Student: The target is a HEAT repeat domain-containing protein from Methanoregulaceae.

Target sequence: MNAGLDHPGEGSSYEQWRTASEMEKEGRSAVAVLIHNLHSDDKWDRIAAADALGNIGDRNTTGPLAKLMLDRDHDVRFATAVALGKLGGATAMQALEQASRDSNHYVRLAAEEALSRLKDGLES

Starting minibinder: LLEEVRRLAKRSKNKRLVKFFLDTLRYFREKAAEQAAAGEEEEEEDNYSEGSPMFQFFLKVMLELLQQ

Structure prediction before any mutation:
Amino acid sequence: MNAGLDHPGEGSSYEQWRTASEMEKEGRSAVAVLIHNLHSDDKWDRIAAADALGNIGDRNTTGPLAKLMLDRDHDVRFATAVALGKLGGATAMQALEQASRDSNHYVRLAAEEALSRLKDGLES
Amino acid sequence: LLEEVRRLAKRSKNKRLVKFFLDTLRYFREKAAEQAAAGEEEEEEDNYSEGSPMFQFFLKVMLELLQQ
């Protein structure tokens, strides 16, 4: 179970990450579970799910991820910006533009990097 | 992990990604210094030291991006 978010010696927060990583190998079948985990009370579940969804690359998850940019925890918003940068597309870019005005500087940094990468991919 | 990412960043031609790496490192350092100045028992988890889960997540992200 969860032992605590800042207790890496037990590896509980990394265990959630490893579980999400295994789900990303399952692809489409794992997406529904990962979307559910975006609403977990545990911020590490939300972070790990966002990361996995970004790595799977299913553009249908862009909407749920864009809504996660409203999360109260800035670490969750940071992970979400990273994931949206991996997915790309108009919805992701719109959410990242909003994230570039986030109250938290490190979320803004992630959003700006992701936007730059996506805009470079659009300009040939 | 940090030293591996640093090495990749030094060799990278992607200036924006290197800037993101350096700026975010500075943010982590500044936040860690703020926690130390506040007496660290502000009932806060250590989210900004090199051993913290968020720092490790950030390094994982940088490793992925720099290896593209």

Tutor: All structures and outcomes here are predicted by a model, and real binding may differ.

Student: What does N47R/M54L/E64I do? The binder's loop residue Asn47 hydrogen-bonds to the target's Asp75. In helix 3, Met54 lies against the target's Trp44, Asp75 and Phe78, and Glu64 pairs with its Lys86.

Tutor: Computed binding goes down sharply from the starting design, our first reference. The model cannot place this variant reliably. Losing a salt bridge or a flexible methionine could contribute, but the replacements cannot be separated.

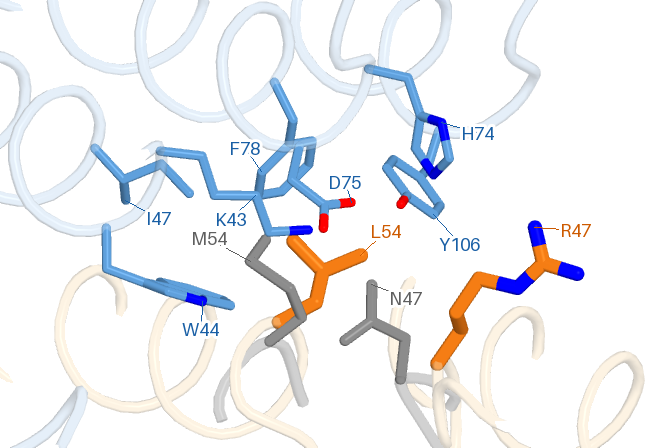
M54L and N47R near the target's Trp44, Asp75 and Phe78, with old side chains gray, new ones orange and target residues blue. Each close-up shows one of several predicted models, with close polar atoms joined by dashes; the text goes by what most predictions agree on, which may be fewer bonds.

Student: And R16A/L17N/F20Y/F28E, in helix 2? Arg16 meets the target's Ser116 and Asp120, Leu17 its Glu113, Phe20 its Phe78, Leu109, Ala110 and Glu113, and Phe28 its Tyr106.

Tutor: This is predicted to weaken binding greatly, leaving the binder's position uncertain. It removes a salt bridge and makes two hydrophobic contact residues polar, which may be too much together.

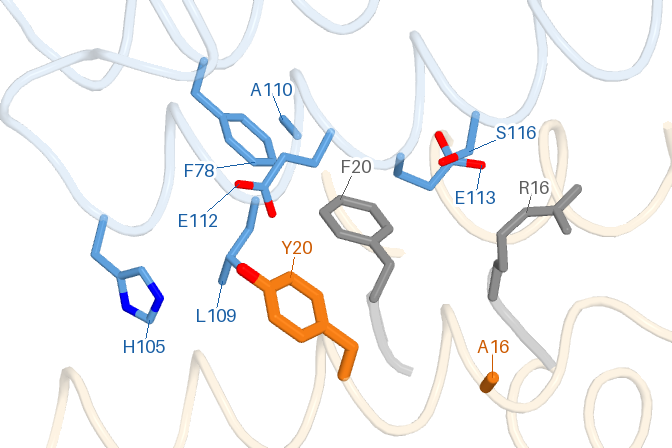
F20Y and R16A beside the target's Phe78, Leu109, Glu113 and Ser116.

Student: What about F20Y/L66F/Q67L? Phe20 has those same partners, while Leu66 and Gln67 in helix 3 make no lasting target contact.

Tutor: Computed binding goes up, and this becomes the reference. Tyr20 keeps the target's Leu109, Ala110 and Glu113 but leaves Phe78; the other two remain uninvolved. A ring with a polar tip may suit this partly polar patch, though the contacts don't explain the gain.

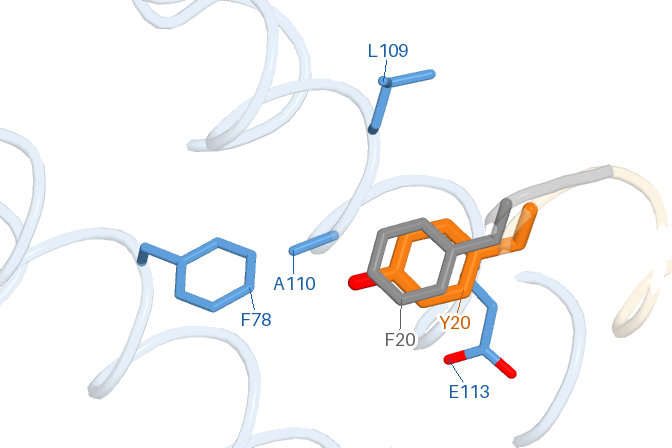
F20Y among the target's Phe78, Leu109, Ala110 and Glu113.

Student: How does Y48S/Q56M/F57I fare? The loop's Tyr48 hydrogen-bonds to the target's His74. In helix 3, Gln56 touches the target's Pro8, and Phe57 sits among its Trp17, Asp51, Phe78 and Ala79.

Tutor: Predicted binding falls steeply, with no dependable arrangement of the pair. Serine probably cannot match tyrosine's reach, and isoleucine lacks a flat face for those aromatic neighbours.

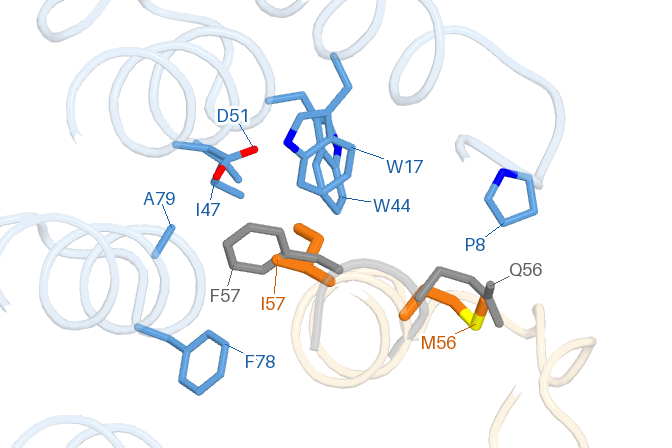
F57I and Q56M near the target's Pro8, Trp17, Asp51 and Phe78.

Student: And D46E/Q56E/F57V/L65S? The loop's Asp46 has no stable partner, Gln56 and Phe57 are as before, and Leu65 in helix 3 leans on the target's Arg117.

Tutor: Computed binding goes far down, and the docking is unreliable. Valine and serine are smaller than what they replace, so they may leave gaps.

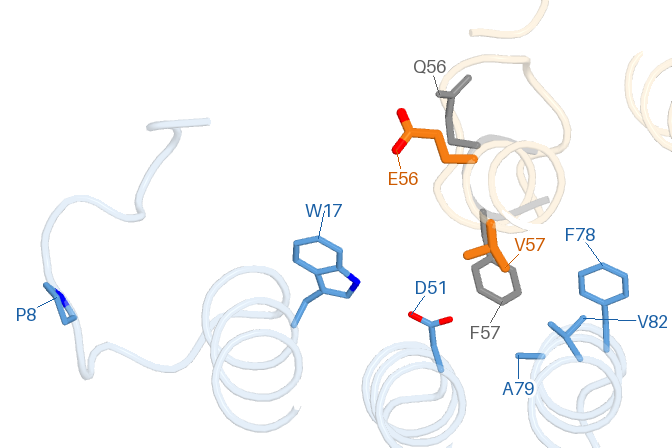
F57V and Q56E with the target's Pro8, Trp17, Phe78 and Ala79.

Student: What of Y27L/Q56E/F57L/L65V? Besides those helix 3 sites, it changes Tyr27 in helix 2, which hydrogen-bonds to the target's Asn104 and touches its His105 and Tyr106.

Tutor: It is predicted to weaken binding severely, with no clear placement. Leucine cannot make Tyr27's hydrogen bond, and hydrophobicity alone may be insufficient at 57.

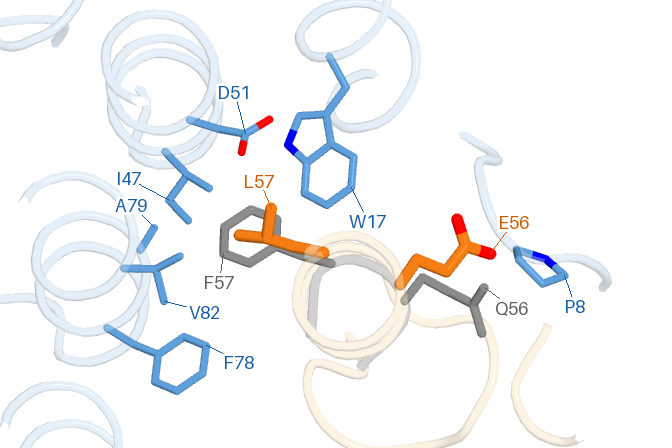
F57L and Q56E by the target's Pro8, Trp17, Ile47 and Phe78.

Student: What happens with R29Y/D46N/V61K? Arg29 in helix 2 and Asp46 lack steady partners, and Val61 in helix 3 rests against the target's Val82.

Tutor: This is predicted to strengthen binding, so all three carry forward. Lys61 keeps the target's Val82 and adds a salt bridge to Asp51 and a hydrogen bond to Asn55, although it nears the like-charged Lys86. Those bonds may help, but Tyr29 and Asn46 could also act indirectly, without lasting contacts.

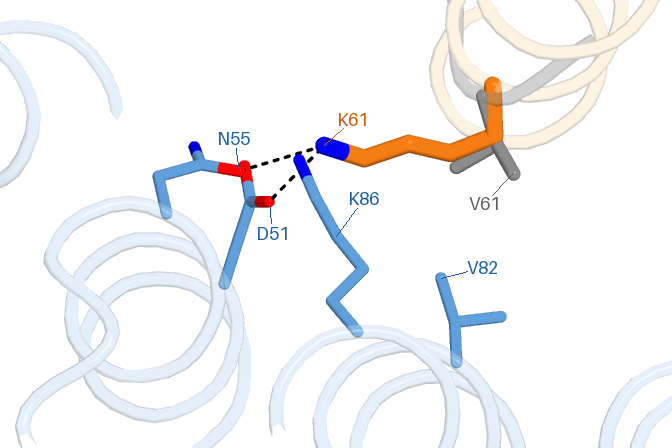
V61K amid the target's Asp51, Asn55, Val82 and Lys86.

Student: And Y20F/T24W/Y27Q, all in helix 2? Tyr20 and Tyr27 hold the contacts described, while Thr24 just grazes the target's Leu109.

Tutor: Computed binding drops heavily, and the model finds no convincing fit. Tryptophan may crowd the interface, while glutamine gives up the ring beside the target's Tyr106.

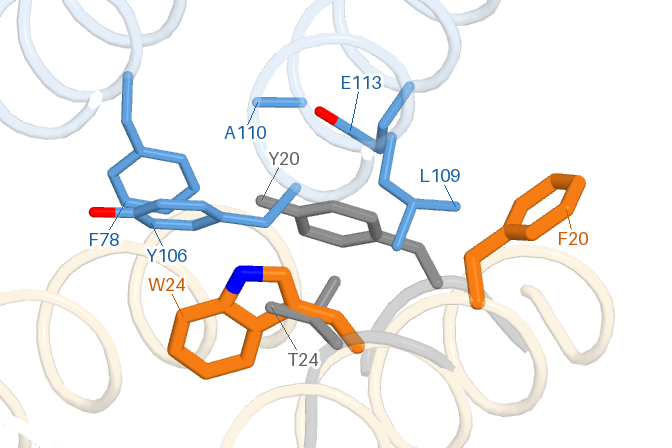
Y20F and T24W near the target's Phe78, Tyr106 and Leu109.

Student: How about S52F/F57Y/E64R? The loop's Ser52 brushes the target's Tyr14, Phe57 now also reaches its Val82, and Glu64 still pairs with its Lys86.

Tutor: A large loss of binding is predicted, with the geometry unresolved. Arginine would put a positive charge by the target's Lys86, and tyrosine's hydroxyl may not fit Phe57's site.

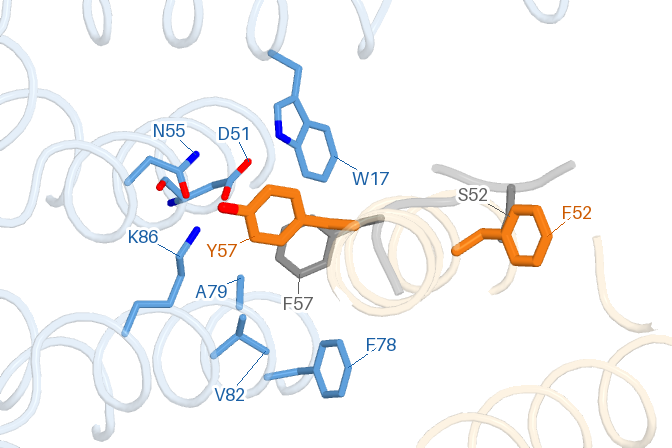
F57Y and S52F with the target's Trp17, Asp51, Phe78 and Val82.

Student: What does L17Q/F28M/M54F do? Leu17 touches the target's Glu113, Phe28 its Tyr106, and Met54 its Trp44, Ile47, Asp75 and Phe78.

Tutor: Computed binding goes down a long way, without a trustworthy complex. Both leucine and phenylalanine at 54 have appeared in much poorer variants, hinting that methionine's unbranched chain fits best, though neither is tested alone.

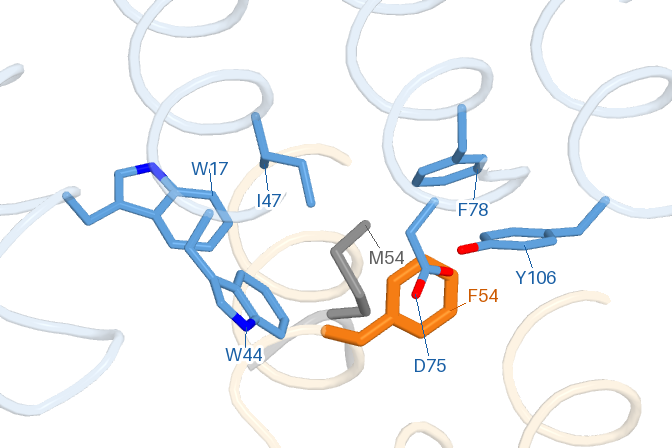
M54F among the target's Trp44, Ile47, Asp75 and Phe78.

Student: And R16Y/D23E/Y48H? Arg16 touches the target's Ser116 and pairs with its Asp120, Asp23 in helix 2 touches its Leu109, and Tyr48 bonds to its His74.

Tutor: These are predicted to weaken binding greatly. Tyr16 keeps the target's Ser116 and Glu23 its Leu109, but the salt bridge disappears and His48 has no stable partner. The binder's Lys61 also loses its bond to the target's Asn55. The missing polar links are a plausible cause.

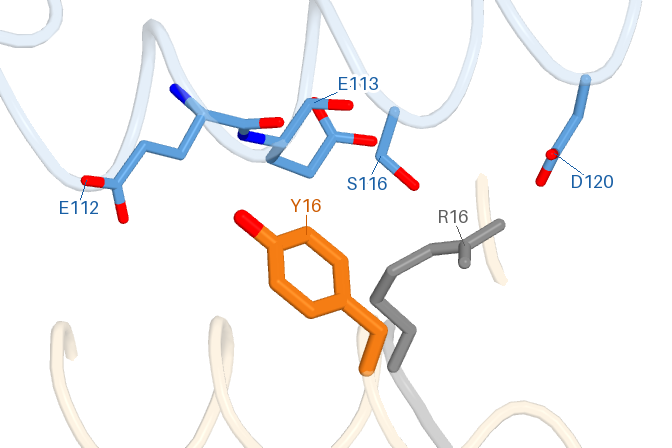
R16Y beside the target's Glu113, Ser116 and Asp120.

Student: What about Y20H/P53N/K61P? Tyr20 and Lys61 are as described, and Pro53, early in helix 3, lies against the target's Trp17 and Trp44.

Tutor: Modelled binding plunges, and no placement is credible. Proline at 61 probably disrupts the helix, while asparagine at 53 offers the tryptophans less nonpolar surface.

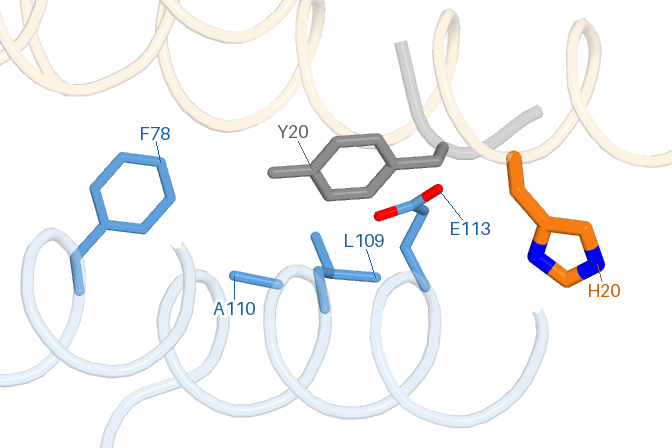
Y20H by the target's Leu109, Ala110 and Glu113.

Student: And Y20H/Y48N/F57N? Tyr20 covers the target's Leu109, Ala110 and Glu113, Tyr48 bonds to its His74, and Phe57 occupies the site by its Trp17 and Phe78.

Tutor: Computed binding goes down drastically, and the model cannot settle on an interface. Three large rings become smaller polar groups, likely costing much of the packing.

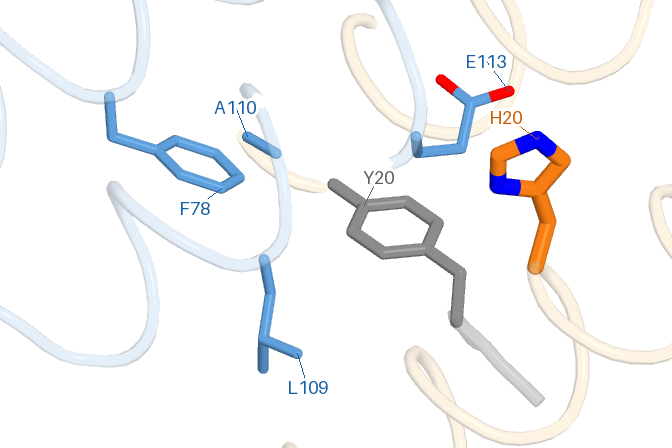
Y20H with the target's Phe78, Leu109 and Glu113.

Student: How does L17H/Y20F/K61E/E64Q do? Leu17 and Tyr20 share the target's Glu113, while Lys61 pairs with its Asp51 and Glu64 with its Lys86.

Tutor: It is predicted to weaken binding. His17 gains a hydrogen bond to the target's Glu113, and Phe20 regains its Phe78. Glu61 takes over the bridge to the target's Lys86, which Gln64 only skims, but sits near its Asp51, where repulsion may offset the gains. The binder's Phe58 also loses contact with the target's Phe78.

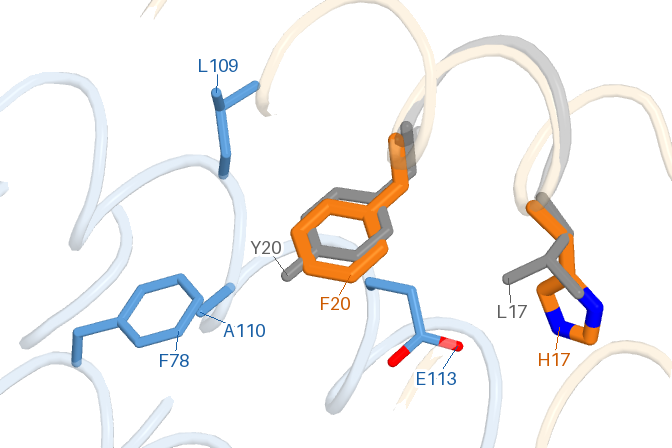
Y20F and L17H near the target's Phe78, Leu109 and Glu113.

Student: Y20F/N46D/K61V restores three starting residues. Tyr20 has its usual partners, Asn46 has no steady one, and Lys61 bonds to the target's Asp51 and Asn55. What follows?

Tutor: Computed binding goes down. Phe20 reaches the target's Phe78 again and Asp46 stays unengaged, while Val61 keeps only the target's Val82. The binder's Met54 loses the target's Ile47, Phe57 trades Trp17 and Val82 for Ile47, and Glu64 approaches the like-charged Asp51. Any of these shifts could contribute.

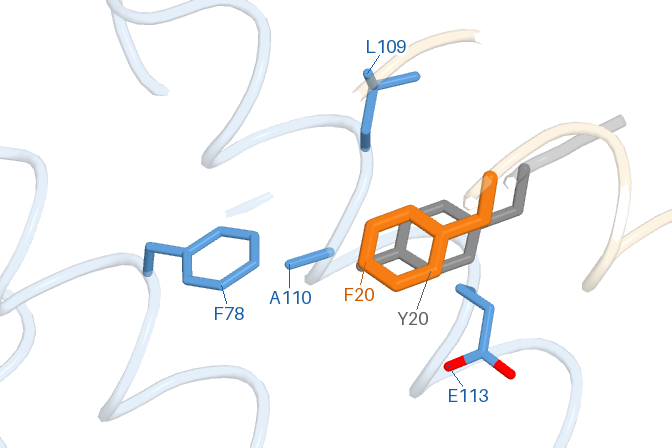
Y20F against the target's Phe78, Leu109, Ala110 and Glu113.

Student: And E44S/N47G/S49G/K61V? The loop's Glu44, Asn47 and Ser49 have no lasting target contact in the reference, and Lys61 has those same bonds.

Tutor: Computed binding goes up, giving a new reference. The three new loop residues remain unengaged and Val61 touches only the target's Val82, so lysine's bonds are dispensable here. The binder's Met54, Phe57 and Phe58 lose some packing, but Tyr48 now lies against the target's Asp75 and hydrogen-bonds to it. Perhaps the flanking glycines let the loop seat that tyrosine better.

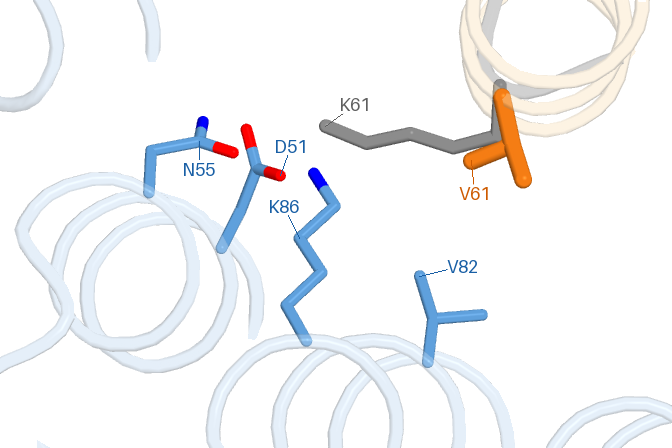
K61V among the target's Asp51, Asn55, Val82 and Lys86.

Student: What does Y20F/A38E/E64D do? Tyr20 still meets the target's Leu109, Ala110 and Glu113, Ala38 in helix 2 has no steady partner, and Glu64 pairs with the target's Lys86.

Tutor: Weaker binding is predicted. Phe20 and the binder's Thr24 pick up the target's Phe78, and Glu38 stays unengaged. Asp64 only grazes the target's Asn55 and Lys86, probably being too short for the salt bridge. Every variant restoring Phe20 has fared worse, though always with other replacements.

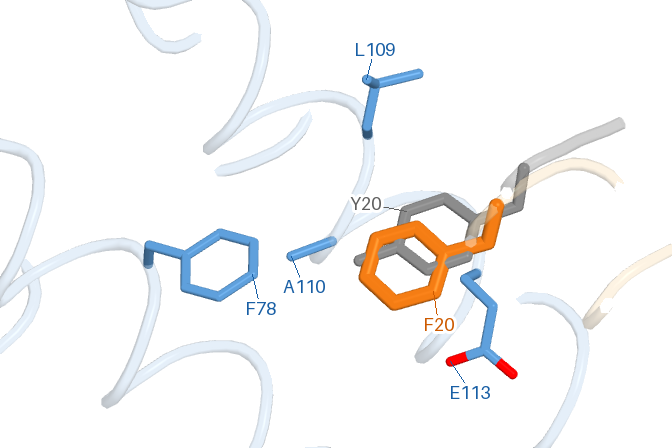
Y20F beside the target's Phe78, Ala110 and Glu113.

Student: How about R16Y/Y20D/Y48S/L65Y? Arg16 now pairs with the target's Glu113 and Asp120, and Tyr20 is as before. Tyr48 engages the target's His74, Asp75 and Tyr106, and Leu65 its Arg117.

Tutor: This is predicted to weaken binding sharply, leaving the pose in doubt. Removing arginine and adding aspartate near the target's Glu113 likely turns attraction into repulsion, and serine would hardly replace Tyr48's contacts.

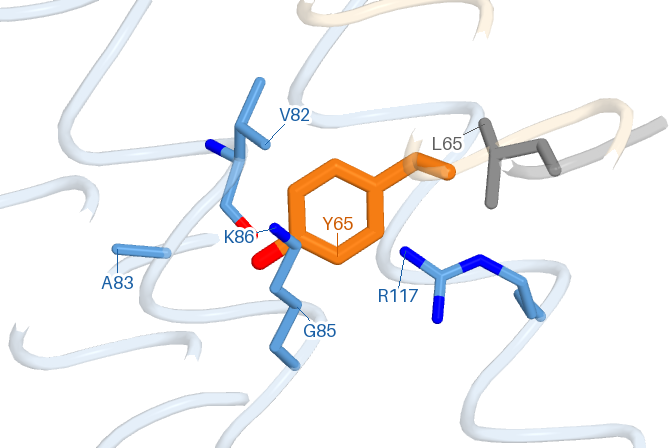
L65Y near the target's Val82, Lys86 and Arg117.

Student: And R6Q/K10R/K31E? Arg6 and Lys10 in helix 1 and Lys31 in helix 2 have no persistent target contacts.

Tutor: Computed binding is essentially unchanged, so the reference stays. The new residues also lack partners, which probably explains the tolerance. The binder's Met54 regains the target's Ile47 and Phe57 its Val82, without evident benefit.

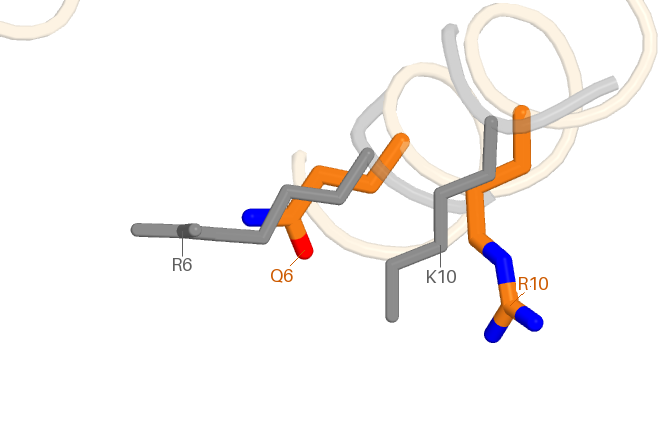
R6Q and K10R, with no target residue close enough to draw.

Student: Which design is best overall?

Tutor: The one carrying F20Y/R29Y/E44S/D46N/N47G/S49G/L66F/Q67L. It has a confidently modelled interface and is predicted to bind far more strongly than the start.

Its sequence: LLEEVRRLAKRSKNKRLVKYFLDTLRYFYEKAAEQAAAGEEEESENGYGEGSPMFQFFLKVMLELFLQ

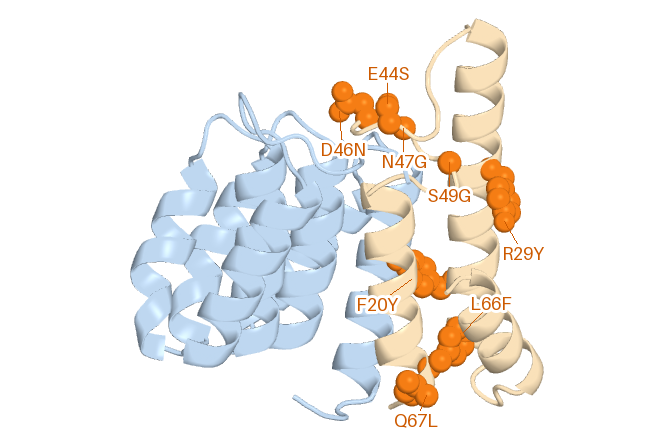
The final complex, with the target pale blue, the binder pale orange and side chains differing from the start as orange spheres.

Student: So what does this target want from a binder?

Tutor: The predictions favor two helices and a flexible loop, though no replacement is tested alone. Helix 2 offers positive Arg16 to the target's Glu113 and Asp120, Tyr20 to its Leu109 patch, and aromatic Tyr27 and Phe28 to its Tyr106, with Tyr27 also bonding to its Asn104. In the loop, glycine-flanked Tyr48 bonds to the target's His74 and Asp75, and Asn46 to its Lys43.

Helix 3 supplies nonpolar Pro53 and Met54 by the target's Trp44, Phe57 between its Trp17 and Phe78, and Leu65 against its Arg117. Position 61 accepts valine or lysine beside the target's Val82, while a full-length glutamate at 64 reaches its Lys86.

The predictions argue against replacing Phe57, shrinking the contacting tyrosines, giving up the salt bridges at 16 and 64, or putting proline midway along helix 3. They also discourage like charges near the target's Asp51, Lys86 and Glu113, although one near Lys86 is tolerated when Lys61 also pairs with Asp51.